The target is the bacterial transcriptional repressor SdpR.

Target sequence: MNEVFKALSDPTRRRIIQLLGHGERTAGELAASFDMTKPSMSHHFAVLKEAGLIVSRREGQQIFYALNTTVMEDVLARIWDLFGGAESKGRSDT

Starting nanobody, numbered sequentially along the chain: QVQLVESGGGLVQAGGSLRLSCAASGIIDSFIFVAWYRQDPGKQRALVARIFKNGRTKYDDSVKGRFTISRDNAKNTVHLQMNSLKPEDTAVYYCNAYQLHEFTGYWGQGTQVTVSS

In silico complex, binder last:
């Protein structure tokens, strides 16, 4: 969970996640969406991938990135439980 | 702008049933999860049940076997079937839905459920 919080603490990485929410993108397509160098973008991809939030596949000379959908669902539900007005499961007051 | 509207609450005797409904102004399948929360007087909202976009469900232990969450994409609604109701189930029930592309959750206005002994 610390890796996930670190990965999502950066606004660029949150924007990458939002773009991938609309479907798979190449590394080039993602880099073009940001005013950043390819090495700087590669760092962001590596952080997201190490946290398990995105997956990659190679097709020829291109790298495609997509969300790890199940991990994203679990992560966002847990973050919502912590900060969105939900509590940990408590005792019944009966 | 997303709006969630709950319905189906009311007064029921112990052992009875209610079916709560949550209608969304957007496509319900666009949310990564939809959930029902309850709020007891003087307490914070607590998760009752959640359904994920992939159909997985999660329930609070106190409602397992009695409550069922389900999604109807054709009607753009999520339901909570509440069976074998107990007085301790009395609370305001809120619909909650989360959108990934906005990194945000939405709440309904709540519907009162009152279970008399």
């Amino acid at each position: 969970m610390n890796e996930v919080f670190k990965a999502l603490s950066d606004p660029t990485r949150r924007r990458i996640i939002q773009l991938l929410g609309h479907g798979e993108r190449t590394a080039g397509e993602l880099a073009a969406s940001f005013d950043m160098t390819k090495p700087s973008m590669s760092h962001h991809f590596a952080v997201l991938k190490e946290a398990g939030l995105i997956v990659s596949r190679r097709e020829g000379q291109q790298i495609f990135y997509a969300l790890n959908t199940t991990v994203m669902e679990d992560v966002l539900a847990r973050i919502w439980d912590l900060f969105g007005g939900a509590e940990s499961k408590g005792r019944s007051d009966t | 702008q997303v709006q969630l509207v709950e319905s189906g609450g009311g007064l029921v005797q112990a052992g009875g049933s209610l079916r709560l409904s949550c209608a969304a102004s957007g496509i319900i399948d666009s949310f990564i999860f939809v959930a029902w929360y309850r709020q007891d007087p003087g307490k914070q909202r607590a998760l009752v049940a959640r359904i994920f976009k992939n159909g997985r469900t999660k329930y609070d232990d106190s409602v397992k076997g009695r409550f069922t969450i389900s999604r109807d994409n054709a009607k753009n609604t999520v339901h909570l079937q509440m069976n074998s109701l107990k007085p301790e189930d009395t609370a305001v029930y809120y619909c909650n839905a989360y959108q990934l592309h906005e990194f945000t959750g939405y709440w309904g206005q709540g519907t009162q459920v009152t279970v008399s002994s």

Nothing here is measured in a lab, so every structure and every outcome is a computed prediction.

Q: Our budget covers only variants predicted to bind better. Does Phe33→Leu + Phe52→Arg + Asn96→Gly qualify?

A: It doesn't; predicted binding drops sharply. In the starting nanobody, Phe33 in CDR1 packs against the target's Ala77 and Trp80, Phe52 in CDR2 lies against its Glu73 and Ala77, and Asn96 in CDR3 both touches and hydrogen-bonds to its Trp80. The variant cannot be placed reliably. Losing two rings and an amide from this helical surface is plausibly costly, but no single mutation can be blamed.

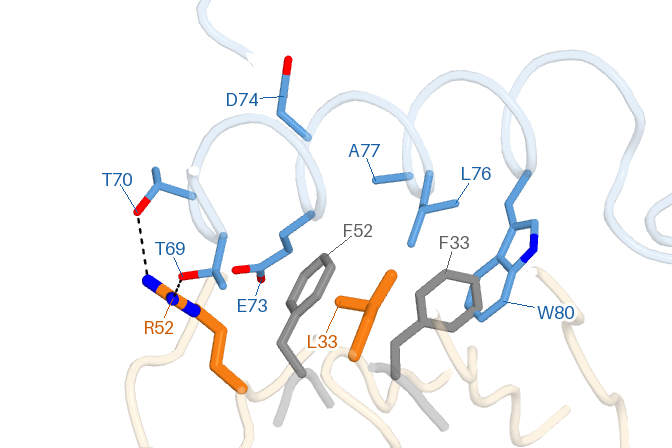
Phe52→Arg and Phe33→Leu near the target's Glu73, Ala77 and Trp80, with old side chains gray, new ones orange and target residues blue. Only one of the repeated predictions is pictured each time, with dashes for its possible hydrogen bonds; some don't hold up in repeat predictions, and the text doesn't count them.

Q: Is the Phe103→Leu variant predicted to bind worse than the current lead, still the starting design?

A: Yes, worse. Phe103, in CDR3, rests against the target's Arg14, Ile17, Gln18 and Leu76, tying together two parts of its chain. With leucine, the binding geometry becomes uncertain. Leucine is also hydrophobic, so the ring's size and flat shape probably matter.

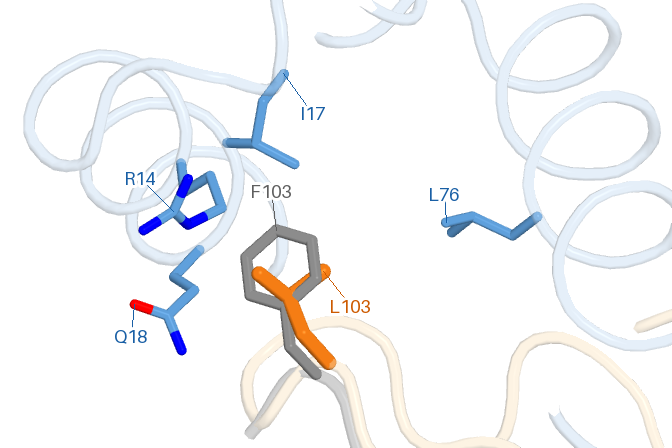
Phe103→Leu beside the target's Arg14, Ile17, Gln18 and Leu76.

Q: Does Phe33→Trp make this nanobody a weaker binder in the prediction?

A: No, a stronger one. Tryptophan keeps the CDR1 contacts with the target's Ala77 and Trp80 and also reaches its Leu76. The binder's Asn96 loses its hydrogen bond to Trp80, but covering more nonpolar surface seems to outweigh that. This variant becomes the current lead.

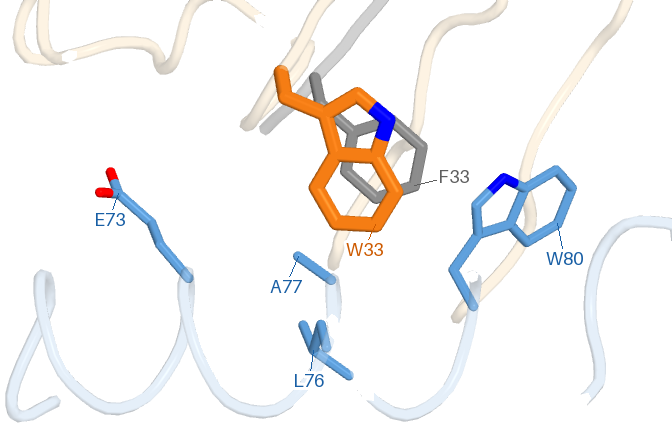
Phe33→Trp beside the target's Leu76, Ala77 and Trp80.

Q: Does the Ile32→Leu + His101→Asp + Thr104→Gly variant show enhanced predicted affinity over the current lead?

A: Yes, enhanced. In CDR1, Ile32 packs only on the target's Leu76, whereas leucine also meets its Glu73. In CDR3, Asp101 keeps the backbone hydrogen bond to the target's Gln18 and adds packing and a hydrogen bond with its His22, a natural partner for a carboxylate. Neither threonine nor glycine at 104 makes a lasting contact.

Elsewhere, the binder's Leu100 gains a backbone hydrogen bond to Gln18, and its Trp107 now touches the target's Gly85. The credit belongs to the set, and all three mutations are carried forward.

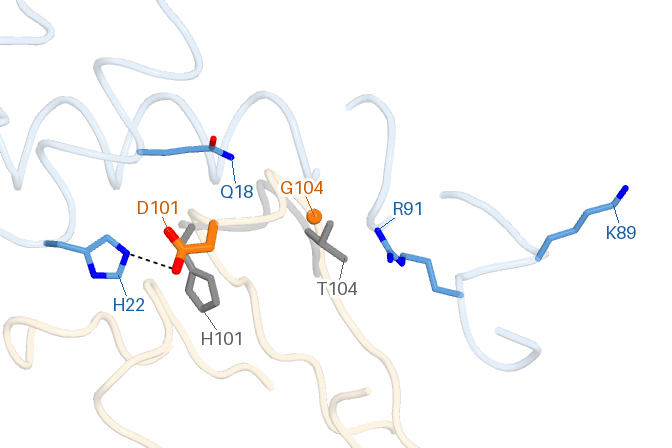
His101→Asp and Thr104→Gly, with the target's Gln18, His22, Lys89 and Arg91.

Q: Going by the predictions, should we prioritize Phe103→Ile when choosing which binders to make?

A: No, deprioritize it; expected binding falls steeply. The ring's packing on the target's Arg14, Ile17, Gln18 and Leu76 gives way to a complex with no dependable arrangement. Like leucine, isoleucine is nonpolar but probably cannot fill the same space.

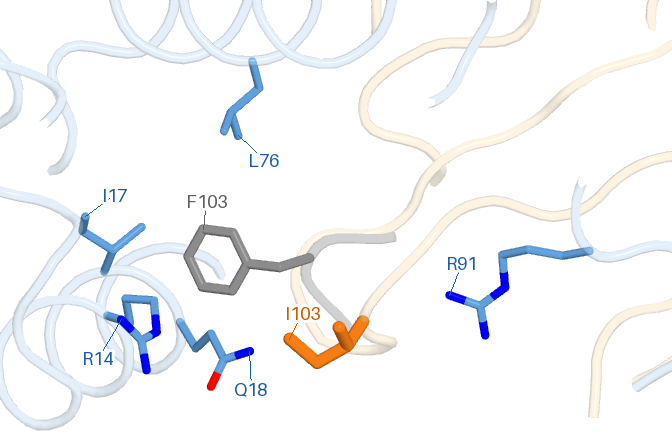
Phe103→Ile laid onto the earlier design's pose, near the target's Arg14, Ile17, Gln18 and Leu76.

Q: If only a predicted gain earns a place in the budget, does Phe52→Leu qualify?

A: It doesn't; computed binding goes far down. Phenylalanine at this CDR2 position packs on the target's Glu73 and Ala77, while leucine only grazes them and the neighboring Asp74. The binder's Asn54 gains packing and a backbone hydrogen bond with Glu73, but its Arg56 loses a salt bridge to that same residue. The ring may both cover the helix and help position the polar contacts around it.

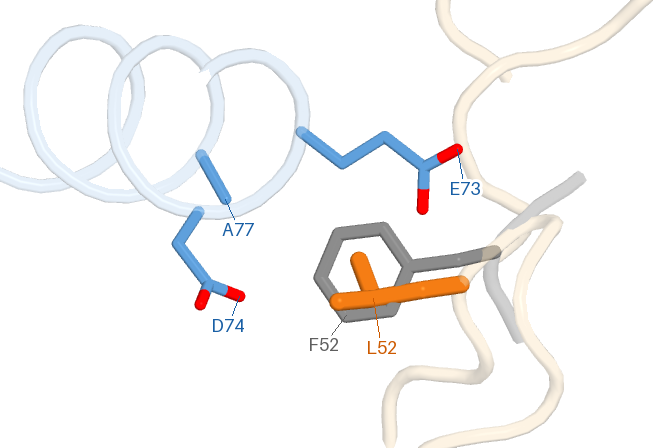
Phe52→Leu beside the target's Glu73, Asp74 and Ala77.

Q: Is Arg50→Thr + Glu102→Gln + Gly104→Arg expected to bind worse than the current lead?

A: Yes, much worse. In the lead, Arg50 of CDR2 packs on the target's Ala77 and forms a salt bridge with its Asp81. In CDR3, Glu102 just brushes the target's Gln18, and Gly104 has no consistent partner. The variant yields no trustworthy complex. Threonine is too short and lacks the charge to replace Arg50, making it the natural suspect, though this step does not isolate it.

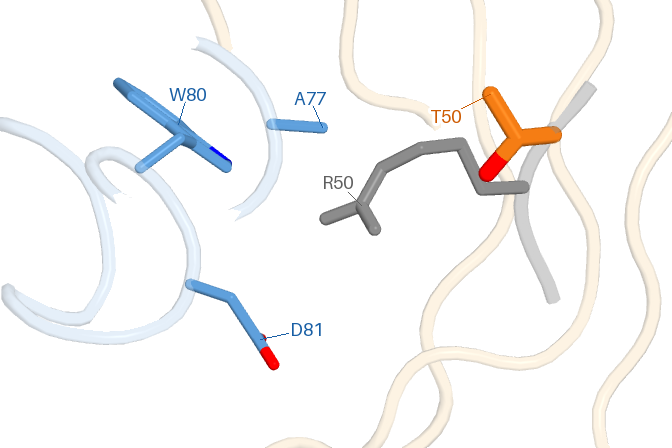
Arg50→Thr near the target's Ala77, Trp80 and Asp81.

Q: Does Gly104→Gln weaken predicted binding?

A: No, it is essentially unchanged. Glycine has no stable contact here, and glutamine only skims the target's Arg91. This CDR3 position seems to have room for a polar side chain without gaining from it. The current lead keeps Gly104.

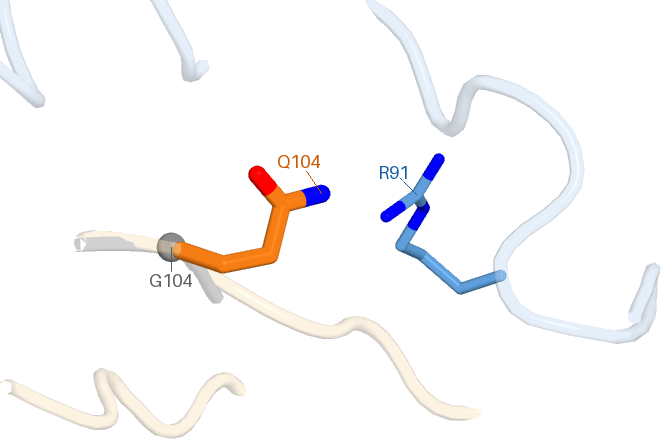
Gly104→Gln near the target's Arg91.

Q: Does Asn96→Tyr enhance the modelled affinity over the current lead?

A: No, it diminishes it. Both residues pack on the target's Trp80, so the cost seems to fall on the neighbors. The binder's Trp33 loses its contact with the target's Leu76, its framework Tyr37 loses a hydrogen bond to Asp81, and its Tyr98 comes away from Trp80. A bulky ring at the base of CDR3 probably crowds a site that is already well filled.

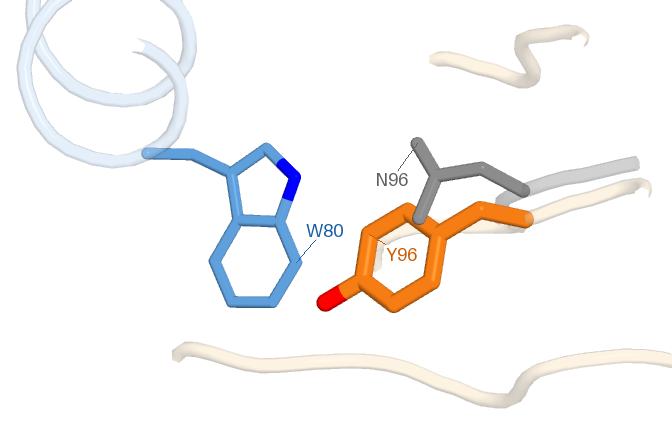
Asn96→Tyr beside the target's Trp80.

Q: Do the predictions tell us to prioritize Asp101→Gly?

A: No, deprioritize it; predicted binding falls a long way. Asp101 packs on and hydrogen-bonds to the target's His22, and makes a backbone hydrogen bond with its Gln18. With glycine, no clear binding mode emerges. Removing the side chain forfeits the His22 pairing, and the extra flexibility may also loosen the CDR3 backbone.

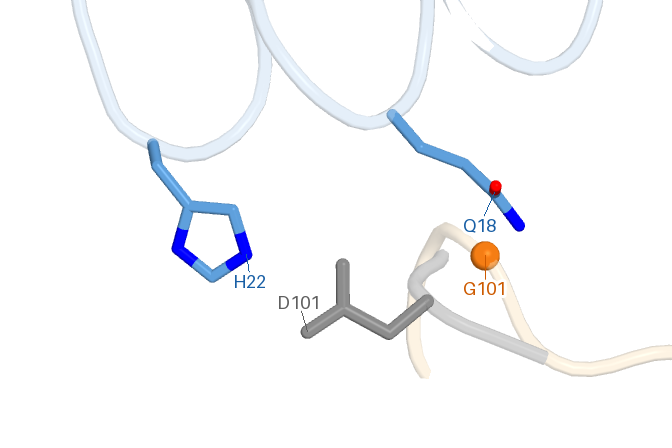
Asp101→Gly laid onto the earlier design's pose, near the target's Gln18 and His22.

Q: We can afford only predicted improvements. Does Phe103→Asn qualify?

A: It doesn't; expected binding drops heavily. A small polar amide replaces the ring that lies against the target's Arg14, Ile17, Gln18 and Leu76, and the nanobody's placement becomes unreliable. Together with leucine and isoleucine, this suggests that the site needs a large aromatic surface.

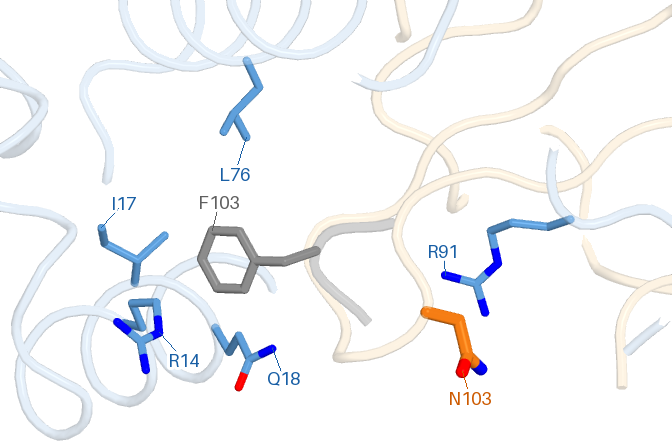
Phe103→Asn laid onto the earlier design's pose, near the target's Arg14, Ile17, Gln18 and Leu76.

Q: Is the Gln99→Ile variant worse at binding than the current lead, as modelled?

A: No, it's better. Neither residue at this CDR3 position holds a contact with the target, and the only shift is that the binder's Trp107 stops touching the target's Gly85. The contacts therefore do not explain the gain. A side chain branched close to the backbone might steady the loop, but that is conjecture. Ile99 joins the current lead.

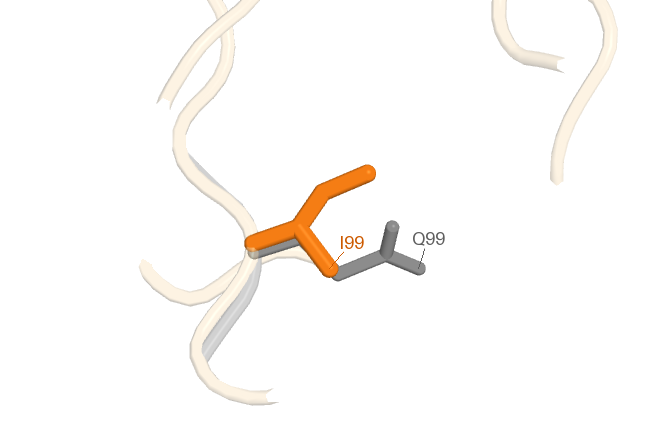
Gln99→Ile, with no target residue close enough to be drawn.

Q: Does Leu100→Arg + Gly104→Phe + Gly105→Asn make a weaker predicted binder?

A: Yes, far weaker. All three positions lie in CDR3. Leu100 packs on the target's Ile17 and makes a backbone hydrogen bond with its Gln18, Gly104 has no regular contact, and Gly105 lightly touches the target's Trp80 and Ser88. The variant has no convincing fit. A charge beside nonpolar Ile17 could be responsible, as could bulk in place of either glycine.

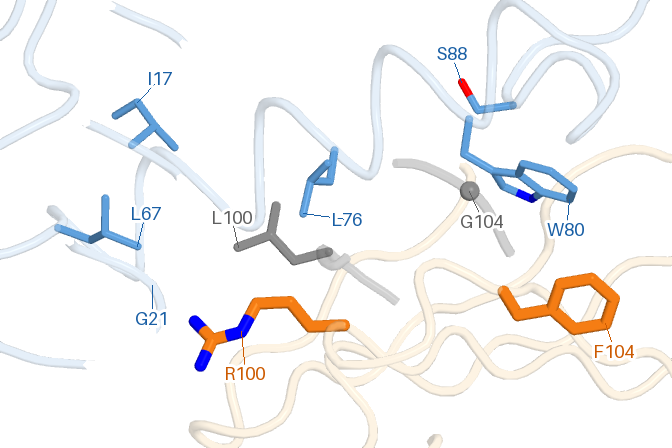
Leu100→Arg and Gly104→Phe, with the target's Ile17, Leu76, Trp80 and Ser88.

Q: Does Gly105→Val show enhanced computed affinity over the current lead?

A: No, it is greatly diminished. The glycine makes only glancing contact with the target's Trp80 and Ser88, yet with valine the complex cannot be modelled with confidence. There may be no room for a side chain, or CDR3 may need a backbone shape that glycine adopts most easily. A residue can matter even when it hardly touches the target.

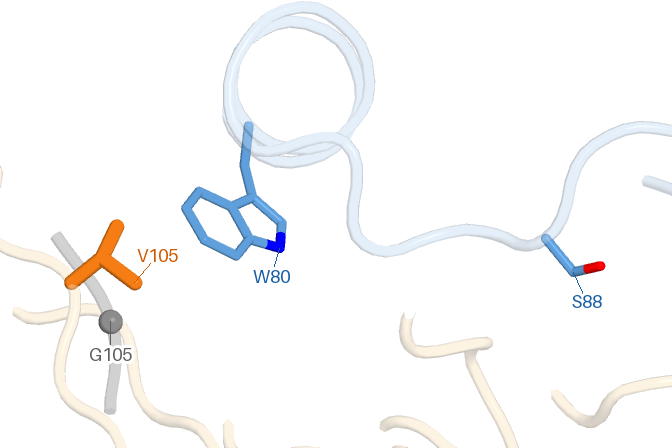
Gly105→Val near the target's Trp80 and Ser88.

Q: Should we prioritize Tyr98→Gly + Leu100→Phe + Phe103→His on its predicted binding?

A: No, deprioritize it; predicted binding plunges. In the lead's CDR3, Tyr98 packs on the target's Leu76 and Trp80, Leu100 on its Ile17, and Phe103 on its Arg14, Ile17, Gln18 and Leu76. The variant's position on the target is unresolved. Glycine removes a ring, phenylalanine adds bulk, and histidine is smaller and more polar than the residue it replaces. That last mutation fits the earlier losses at 103, but its share is unknown.

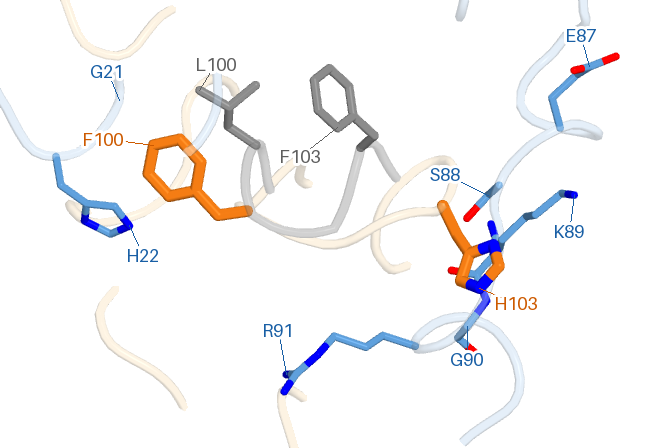
Leu100→Phe and Phe103→His laid onto the earlier design's pose, with the target's Gly21, His22 and Glu87 through Arg91.

Q: With funds only for variants expected to bind better, does Asn96→Arg qualify?

A: It doesn't; modelled binding goes down sharply. Asparagine sits against the target's Trp80, whereas arginine leaves no reliable complex to inspect. The target's nearby Asp81 might look like a partner for the charge, but it already pairs with the binder's Arg50. As with tyrosine, the side chain is probably too large for this spot.

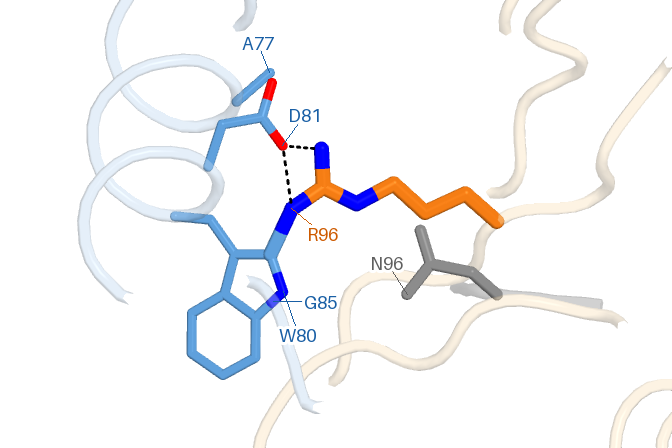
Asn96→Arg near the target's Ala77, Trp80, Asp81 and Gly85.

Q: Is Leu32→Phe + Tyr98→Pro + Asp101→Ile predicted to bind worse than the current lead?

A: Yes, far worse. In the lead, Leu32 packs on the target's Glu73 and Leu76, Tyr98 covers its Leu76 and Trp80, and Asp101 engages its Gln18 and His22. The variant cannot be positioned with any assurance. Phenylalanine may crowd CDR1, proline removes a ring and constrains CDR3, and isoleucine's side chain cannot hydrogen-bond to His22. This step cannot separate those effects.

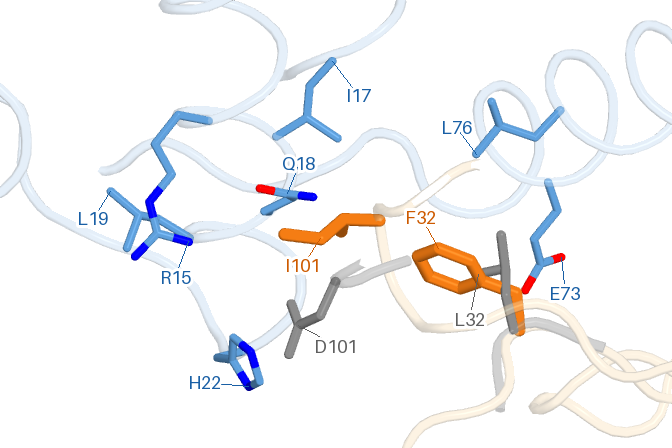
Asp101→Ile and Leu32→Phe laid onto the earlier design's pose, with the target's Gln18, His22, Glu73 and Leu76.

The best design overall carries Ile32→Leu + Phe33→Trp + Gln99→Ile + His101→Asp + Thr104→Gly. It is predicted to bind far better than the starting nanobody, and its interface is modelled with confidence.

Final sequence: QVQLVESGGGLVQAGGSLRLSCAASGIIDSFLWVAWYRQDPGKQRALVARIFKNGRTKYDDSVKGRFTISRDNAKNTVHLQMNSLKPEDTAVYYCNAYILDEFGGYWGQGTQVTVSS

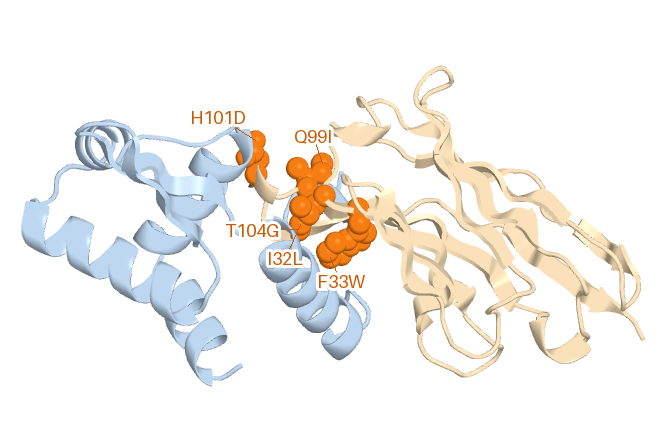
The whole final complex, with the target pale blue, the binder pale orange and the side chains that differ from the start as orange spheres.

So what does SdpR want from a binder? The predictions favor broad aromatic packing along the target's helix from Glu73 to Asp81, with tryptophan at binder position 33 and phenylalanine at 52. The binder's Leu32, Tyr98 and Trp107 complete the cover of the target's Leu76 and Trp80, though none is tested alone. The helix's acidic residues meet positive or polar partners, as the binder's Arg50 and Tyr37 engage Asp81, its Arg56 pairs with Glu73 and Asp74, and its Asn54 hydrogen-bonds to Glu73.

On the target's stretch from Arg14 to His22, the predictions favor phenylalanine at binder position 103 and aspartate at 101 facing His22, with Leu100 lying against Ile17. They also prefer a compact asparagine at 96, glycine at 105 and, for reasons the contacts leave open, isoleucine at 99. Position 104 accepts glycine or glutamine about equally. The predictions argue against giving up the rings at 52 or 103, stripping the side chain from 101, and adding bulk at 96 or 105.